The target was a DUF4241 domain-containing protein from Massilimicrobiota.

Target sequence: MNNIEKITKRDNVEYIGDIELDKECTVSDPCYNMETWCMCKLKDMLPGNYHCFIKKNNDGLVSTLYIYHEKYIREPKTMIDFVSVDSGQAGFYDSDYFIKTRGKDDEEWKWYKEICSLTYHSDSSELTGGTKDKKCCVSSSGDGDGSYPLFIHKNTKGQIVSACIQYL

Starting minibinder sequence: MEGMTRAQMFARLRALLVYAWRNPRETTPERLREIRELVEAIGGKHPARAAGVVERRVAEAQQ

Predicted complex (target, then binder):
Amino acid sequence: MNNIEKITKRDNVEYIGDIELDKECTVSDPCYNMETWCMCKLKDMLPGNYHCFIKKNNDGLVSTLYIYHEKYIREPKTMIDFVSVDSGQAGFYDSDYFIKTRGKDDEEWKWYKEICSLTYHSDSSELTGGTKDKKCCVSSSGDGDGSYPLFIHKNTKGQIVSACIQYL
Amino acid sequence: MEGMTRAQMFARLRALLVYAWRNPRETTPERLREIRELVEAIGGKHPARAAGVVERRVAEAQQ
Repeated sequence: MNNIEKITKRDNVEYIGDIELDKECTVSDPCYNMETWCMCKLKDMLPGNYHCFIKKNNDGLVSTLYIYHEKYIREPKTMIDFVSVDSGQAGFYDSDYFIKTRGKDDEEWKWYKEICSLTYHSDSSELTGGTKDKKCCVSSSGDGDGSYPLFIHKNTKGQIVSACIQYL
Repeated sequence: MEGMTRAQMFARLRALLVYAWRNPRETTPERLREIRELVEAIGGKHPARAAGVVERRVAEAQQ
């Protein structure tokens, strides 16, 4: 059984796609177009492909957004920071991608509108998550706006191999 | 806050919030008071929201 299948066996967990990360990952609400206290930078990521998942509670709200390096299934249990949210959503981004993309959107909001369509499917009224450009994954943030704990797990070499934002 | 810049206040608040979240049973009223003083000095809704999360966790752990 591959690692995606192992993780999706957990109750109410959905695979939402893959992202490619280098050493630095930004964790942020996509509405911020400049550096702010509301975001966190994860340094020392193990570079590579990450499987991305959401967990929903019984009311259909996203309770957790997870990323796991494709070779690992260890739960992210070390709380290291808070992520603050103003647009009811948050995500994990390759940092170079995030800096480049948020500057691109400052006049037309095209990228931001595409992100919003990943976290809210208007045809089904579903609050959910998704991936874009293989460089970001995003989700609805539980009850919406707030500050949420960020957890990681490091391998024996001190590299981050999994992380999650716990909304609920 | 004693001659601290805004950037220094944010950094100190972040460290105090993480410590208190990780160690709720060891978090003293004096630590919570410093968190609140920094929240008041910084202003804005997000420091207050993060402090509220930590305070609820500390209260639950010390019941």

All structures and changes in binding described here were computed, not measured.

## Variant 1: W21M

Against the starting design, W21M was predicted to give a poorer binder. W21, on the binder's first helix, lay against target M79, F82, P149 and F151, a hydrophobic patch on the strands. The methionine variant could not be placed reliably on the target, so its contacts are unknown. A slim, flexible chain may cover this patch less well than a flat ring.

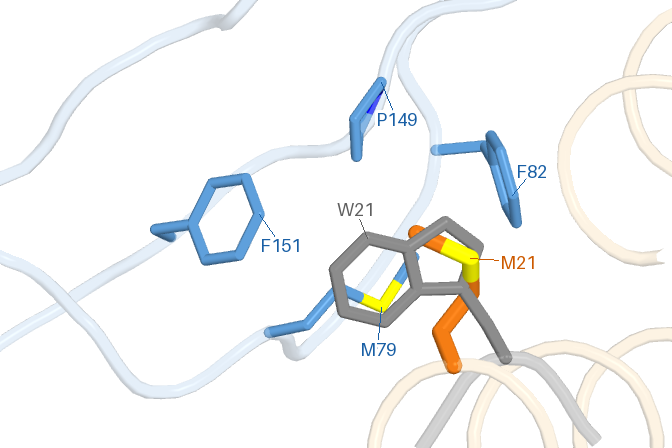
W21M beside target M79, F82, P149 and F151, with the old side chain in gray, the new one in orange and target residues in blue. Each close-up shows one of several predicted models, with close polar atoms joined by dashes; the discussion ignores those that don't recur across predictions.

## Variant 2: W21V

W21V behaved in the modelling as a severely compromised binder relative to the starting design. Again, no dependable bound structure emerged. Valine is hydrophobic, but it is probably too short to span target M79, F82, P149 and F151 as tryptophan did, and its branching suits a helix poorly.

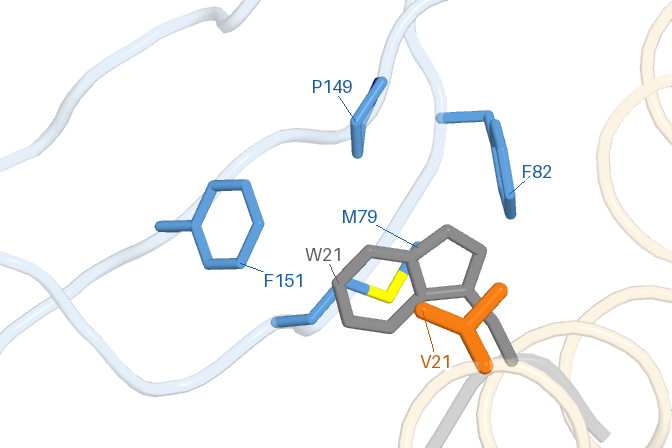
W21V with target M79, F82, P149 and F151.

## Variant 3: V18N

V18N was likely detrimental to binding, relative to the starting design. Binder V18, a helical turn from W21, rested on target M79 and I80. Where the asparagine variant would sit was uncertain, but a polar amide plausibly loses more by shedding water than it recovers against those greasy side chains.

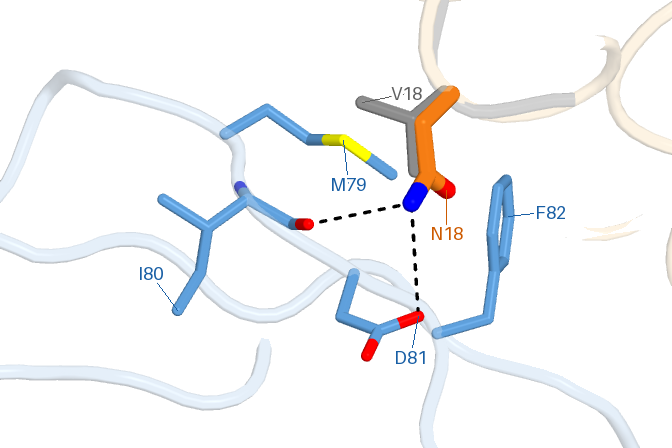
V18N near target M79, I80, D81 and F82.

## Variant 4: W21Q/R22V

If W21Q/R22V were made in the starting design, binding would probably be compromised. The edits removed both the ring covering the target's hydrophobic patch and the arginine that hydrogen-bonded to the backbone of target M79, a bond valine's side chain cannot make. With simultaneous edits and no trustworthy complex, the loss could not be assigned to either.

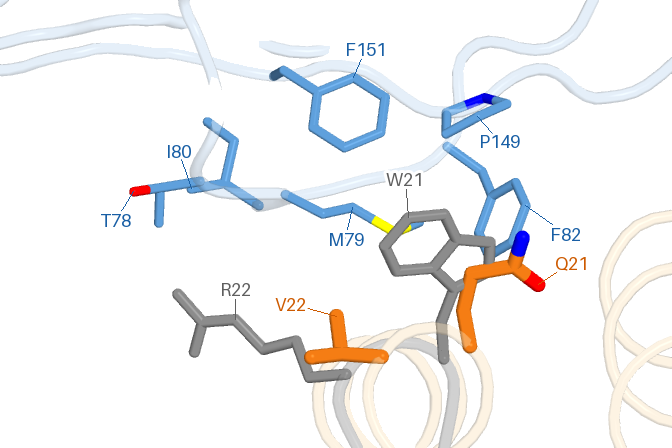
W21Q/R22V with target T78, M79, I80, F82, P149 and F151.

## Variant 5: R22P

Against the starting design, R22P was predicted to weaken binding. The hydrogen bond to the backbone of target M79 disappeared, and proline only grazed that residue. Binder L17 also lost contact with target W37. Proline lacks a backbone NH and restricts the chain, so it may have disturbed the first helix as well as removing the bond.

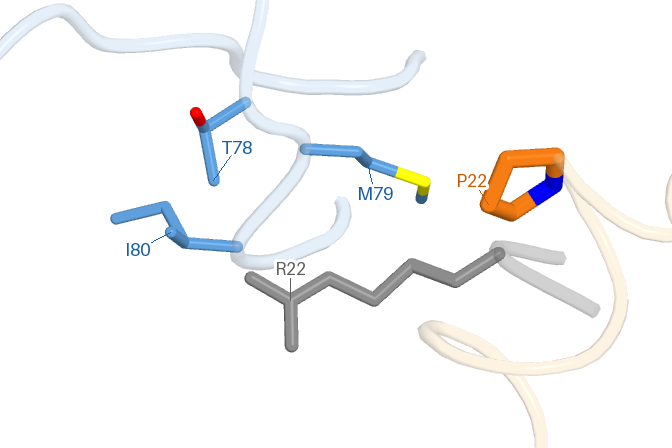
R22P next to target T78, M79 and I80.

## Variant 6: R49K/A50G

R49K/A50G was modelled as a compromised binder, so the starting design remained the best design so far. On the binder's third helix, R49 had formed a salt bridge with target D86 and leaned on target G146, while A50 just brushed target W37 and S147. The variant's placement was unresolved. Lysine keeps the positive charge and glycine tends to loosen helices, but neither edit was tested alone.

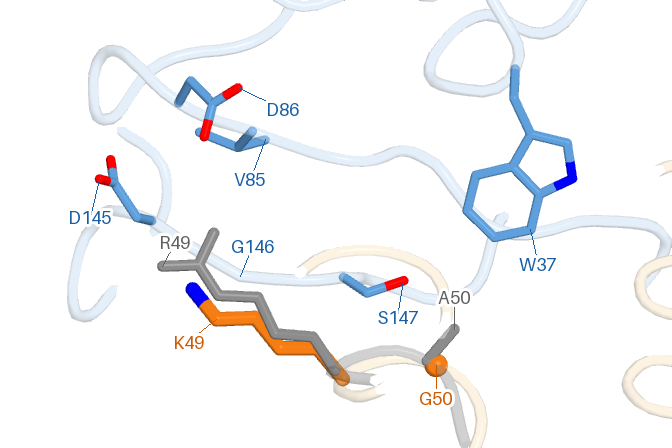
R49K/A50G among target W37, D86, G146 and S147.

## Variant 7: Q8E/W21Y

Q8E/W21Y was predicted to be highly beneficial for binding relative to the starting design, and both edits were carried forward. Binder position 8 had no consistent contact with the target as either glutamine or glutamate. Binder Y21 still covered target M79, P149 and F151, though it no longer reached target F82.

Tyrosine keeps a flat aromatic face, which methionine and valine lacked, and its smaller ring may fit the patch more comfortably than tryptophan. Still, E8 could have contributed through overall charge or helix stability, so the gain belongs to the pair.

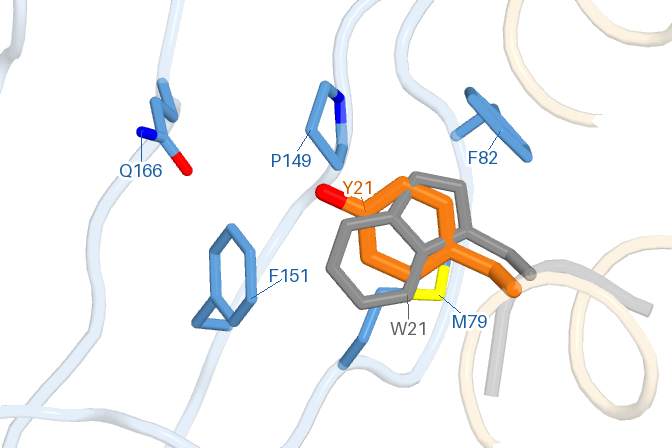
W21Y with target M79, F82, P149, F151 and Q166.

## Variant 8: V18F/H46N

Adding V18F/H46N to the best design so far would probably compromise binding badly. Binder H46, on the third helix, had nestled against target W37, C38, S84, V85 and D86, with a hydrogen bond to D86 and a backbone hydrogen bond to target S147. No convincing bound arrangement was found for the variant. Asparagine may underfill that site, phenylalanine may crowd target M79 and I80 where binder V18 had sat, or both.

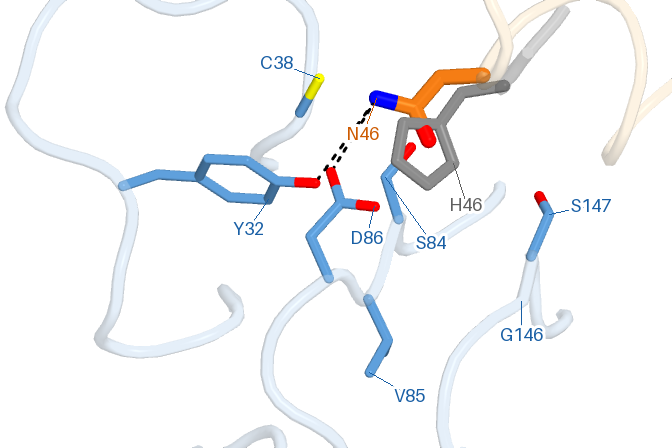
H46N among target C38, S84, V85, D86 and S147.

## Variant 9: V53F

Against the best design so far, V53F was predicted to leave a far poorer binder. V53, on the binder's third helix, sat against target F82. Phenylalanine kept that contact and also reached target P149, so the contacts alone did not explain the drop. One possibility is that the extra bulk fitted awkwardly between the helix and the target's strands.

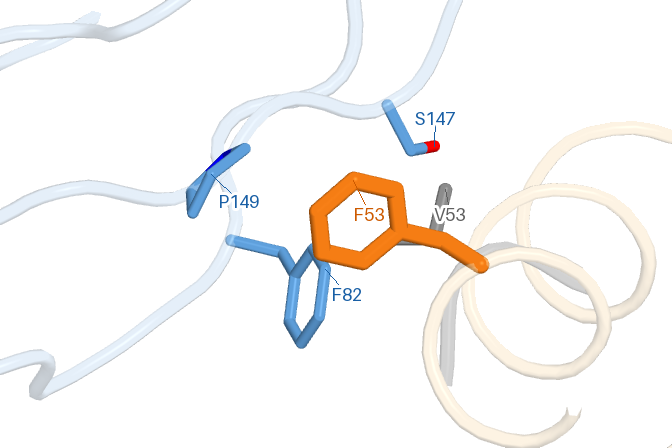
V53F facing target F82, S147 and P149.

## Variant 10: V53I

V53I behaved computationally as a weaker binder than the best design so far. Isoleucine met target F82 just as valine had, leaving no lost contact to blame. With one extra carbon costing something and a whole ring costing much more, the simplest inference is that binder position 53 had little spare room. Valine stayed.

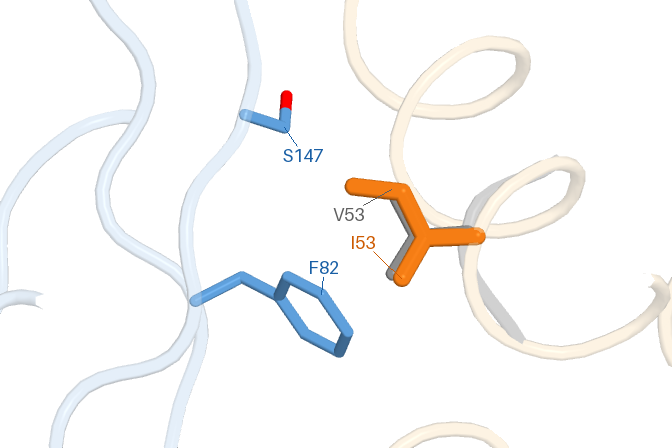
V53I facing target F82 and S147.

## Variant 11: R49Y

R49Y was likely neutral for binding relative to the best design so far, and it was not kept. In that design, binder R49 lay along target D145 and G146, without its original salt bridge to target D86. Tyrosine lay along target G146 and S147 instead, apparently trading one modest surface contact for another.

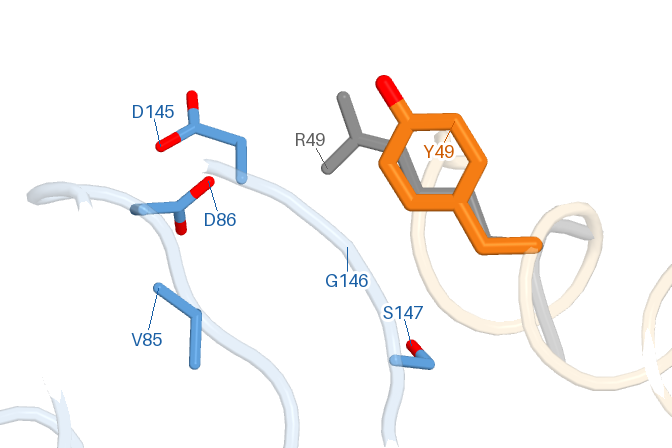
R49Y near target D86, D145, G146 and S147.

## Variant 12: F10E

If F10E were made in the best design so far, binding would probably be improved, and the edit was carried forward alongside Q8E/W21Y. Both phenylalanine and glutamate at this first-helix position touched target W37. Binder L13 gained contact with W37 as well, while binder H46 lost it and binder R49 came away from target D145.

Glutamate's methylene groups may lie against the tryptophan ring while its charge stays in water, letting the helix settle a little differently. The mixed gains and losses in contacts did not establish a cause, however.

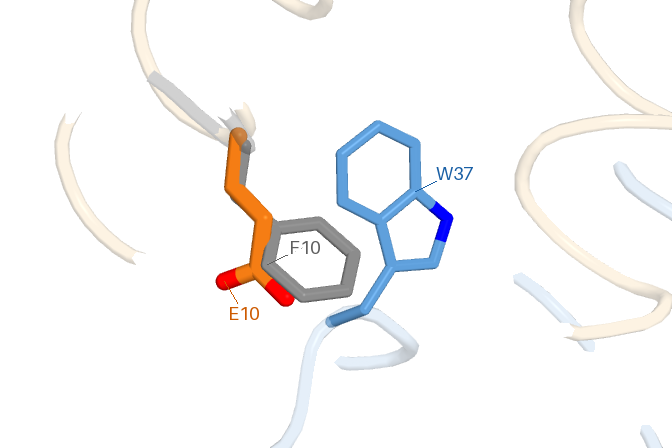
F10E beside target W37.

## Variant 13: R14F

Against the best design so far, R14F was predicted to bind far more weakly. R14, on the binder's first helix, had hydrogen-bonded to the backbones of target W37 and M39, pressed against target W37 and D81, and formed a salt bridge with D81. Phenylalanine kept only a nonpolar contact with D81, presumably leaving those polar groups without their partner.

Binder V18 also lost target I80, and binder H46 lost its hydrogen bond to target D86. A new hydrogen bond from binder R49 to the backbone of target V85, and a contact between binder V53 and target S147, evidently did not compensate.

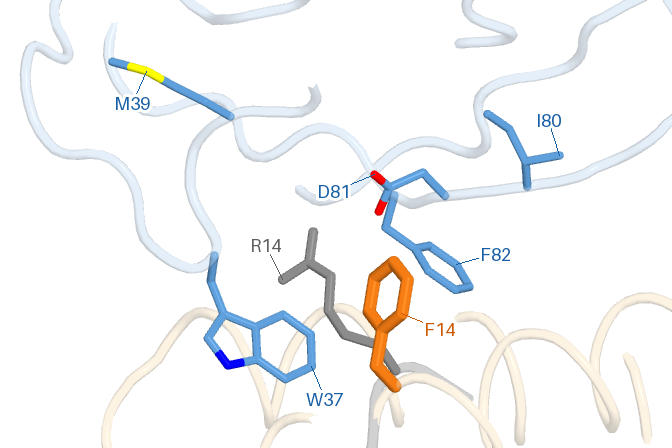
R14F with target W37, M39, I80, D81 and F82.

## Variant 14: E10D/L17I

E10D/L17I came out of the modelling as a compromised binder compared with the best design so far. Binder D10 still touched target W37, binder I17 still bridged target W37 and F82, and binder A50 gained contact with W37, so the contacts offered no clear explanation. Both new residues favor helices less than those they replaced, which might have mattered for either edit.

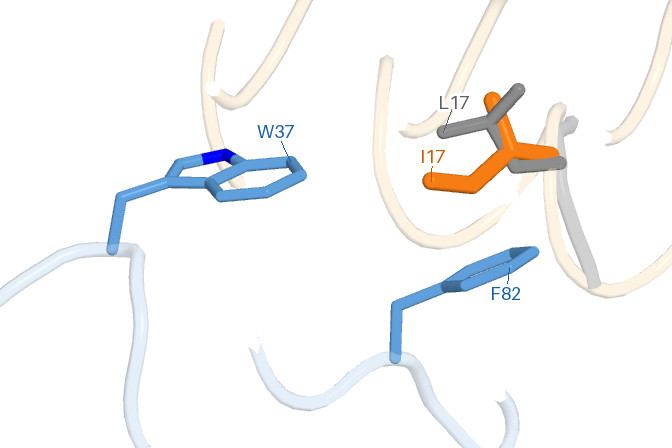
L17I with target W37 and F82.

## Variant 15: L13E/L17Y

L13E/L17Y was expected to be strongly detrimental to binding relative to the best design so far. The partners were unchanged: target W37 for binder position 13, and target W37 and F82 for position 17. The cause may instead lie in a partly buried charge at 13, an oversized ring at 17, or both, where leucines had offered the target's aromatic rings a compact nonpolar surface.

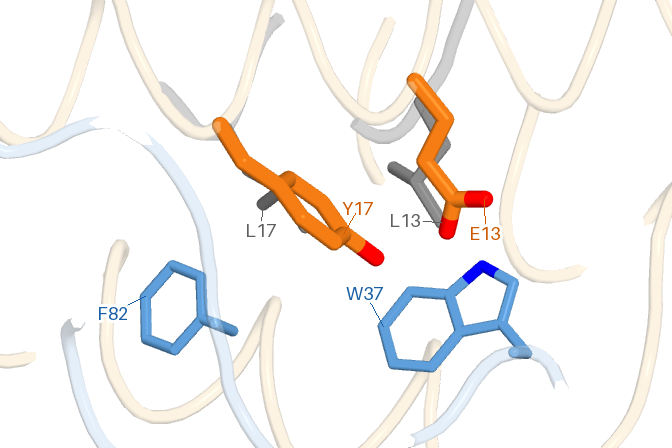
L13E/L17Y against target W37 and F82.

## Variant 16: E10Q/Y21L

With E10Q/Y21L, binding would probably fall far below that of the best design so far. Binder Q10 made a backbone hydrogen bond to target W37 in place of glutamate's packing. Binder L21 touched target M79 and D81, giving up target P149 and F151.

The first helix appeared to shift. Binder V18 left target M79 and I80, binder R22 moved its hydrogen bond from the backbone of M79 to that of I80, and binder R14 gained packing and a hydrogen bond at target F82. This fits a need for an aromatic ring at position 21, although Y21L was not tested alone.

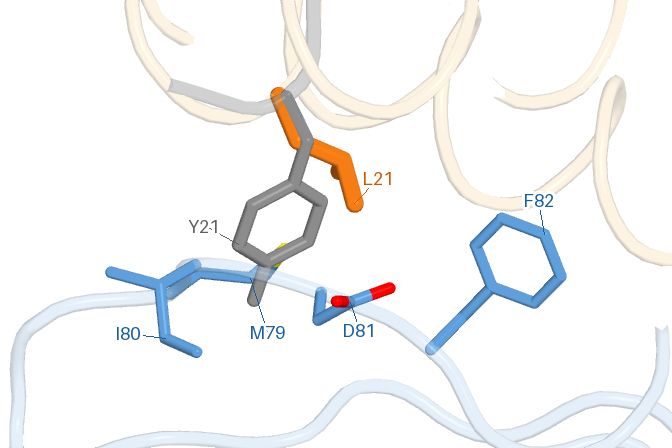
Y21L, with the old binder laid onto the new pose, near target M79, I80, D81 and F82.

## Variant 17: H46I

Against the best design so far, H46I was predicted to give a poorer binder. Histidine had contacted target C38, S84 and D86 and hydrogen-bonded to D86. Isoleucine touched target W37, C38 and S84 but lost D86, and binder A50 lost contact with target F82. This partly polar site seems to suit a side chain that both fills space and donates a hydrogen bond.

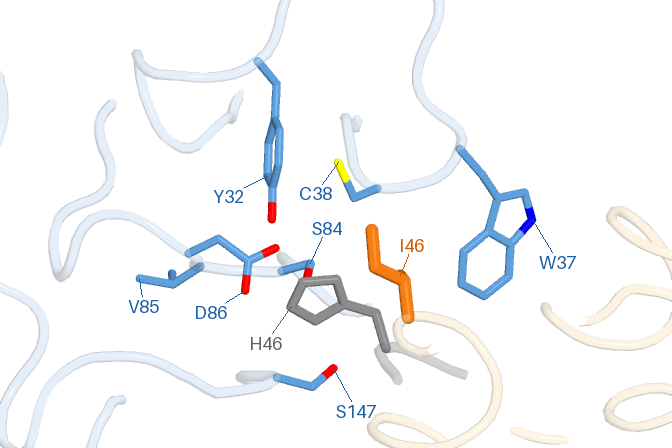
H46I among target W37, C38, S84 and D86.

## Variant 18: R49Y

R49Y, now tried with F10E present, behaved in the prediction as a binder equivalent to the best design so far, and it was not kept. Arginine and tyrosine each rested on target G146, and binder H46 gained contact with target V85. A positive charge at binder position 49 appeared dispensable here.

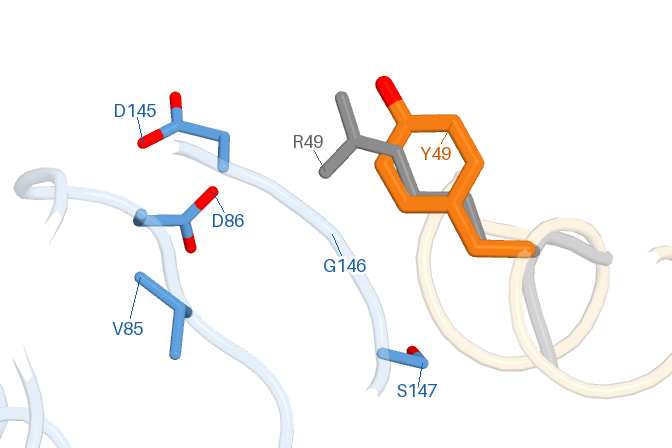
R49Y with target V85, D86, D145, G146 and S147.

## The final design and what the target wants

The overall best design was variant 12, which carried Q8E/F10E/W21Y. It was predicted to bind far better than the starting design, and its interface was modelled with confidence.

Final sequence: MEGMTRAEMEARLRALLVYAYRNPRETTPERLREIRELVEAIGGKHPARAAGVVERRVAEAQQ

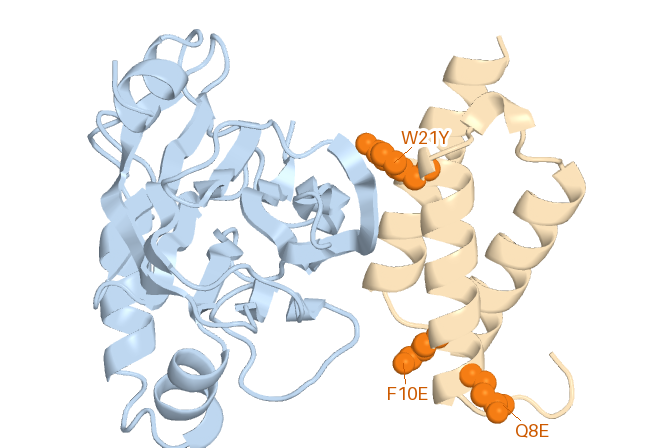
The whole final complex, with the target in pale blue, the binder in pale orange and side chains that differ from the start as orange spheres.

The predictions favor a binder that covers target W37 and the hydrophobic strand surface of M79, F82, P149 and F151 while pairing with nearby acids and backbone groups. On the binder's first helix, that means arginine at 14 for target D81 and the W37 and M39 backbones, an aromatic ring at 21 (tyrosine did best, together with E8), and arginine at 22 for the target M79 backbone. Binder L13, L17 and V18 supply compact nonpolar packing, and glutamate is favored over phenylalanine at 10.

On the binder's third helix, the predictions favor histidine at 46 for target D86 and a small valine at 53 for target F82. Position 49 accepts arginine or tyrosine. Binder K45 paired with target D86, P47 met target W37, and A50 and V54 met target F82, but none of these was tested individually.

The predictions argue against replacing the binder's hydrogen-bonding residues at 14, 22 and 46 with nonpolar ones, removing the ring at 21, putting a polar amide at 18, or enlarging 53. Changes at 13 and 17 also fared poorly, though they were tried only in paired edits.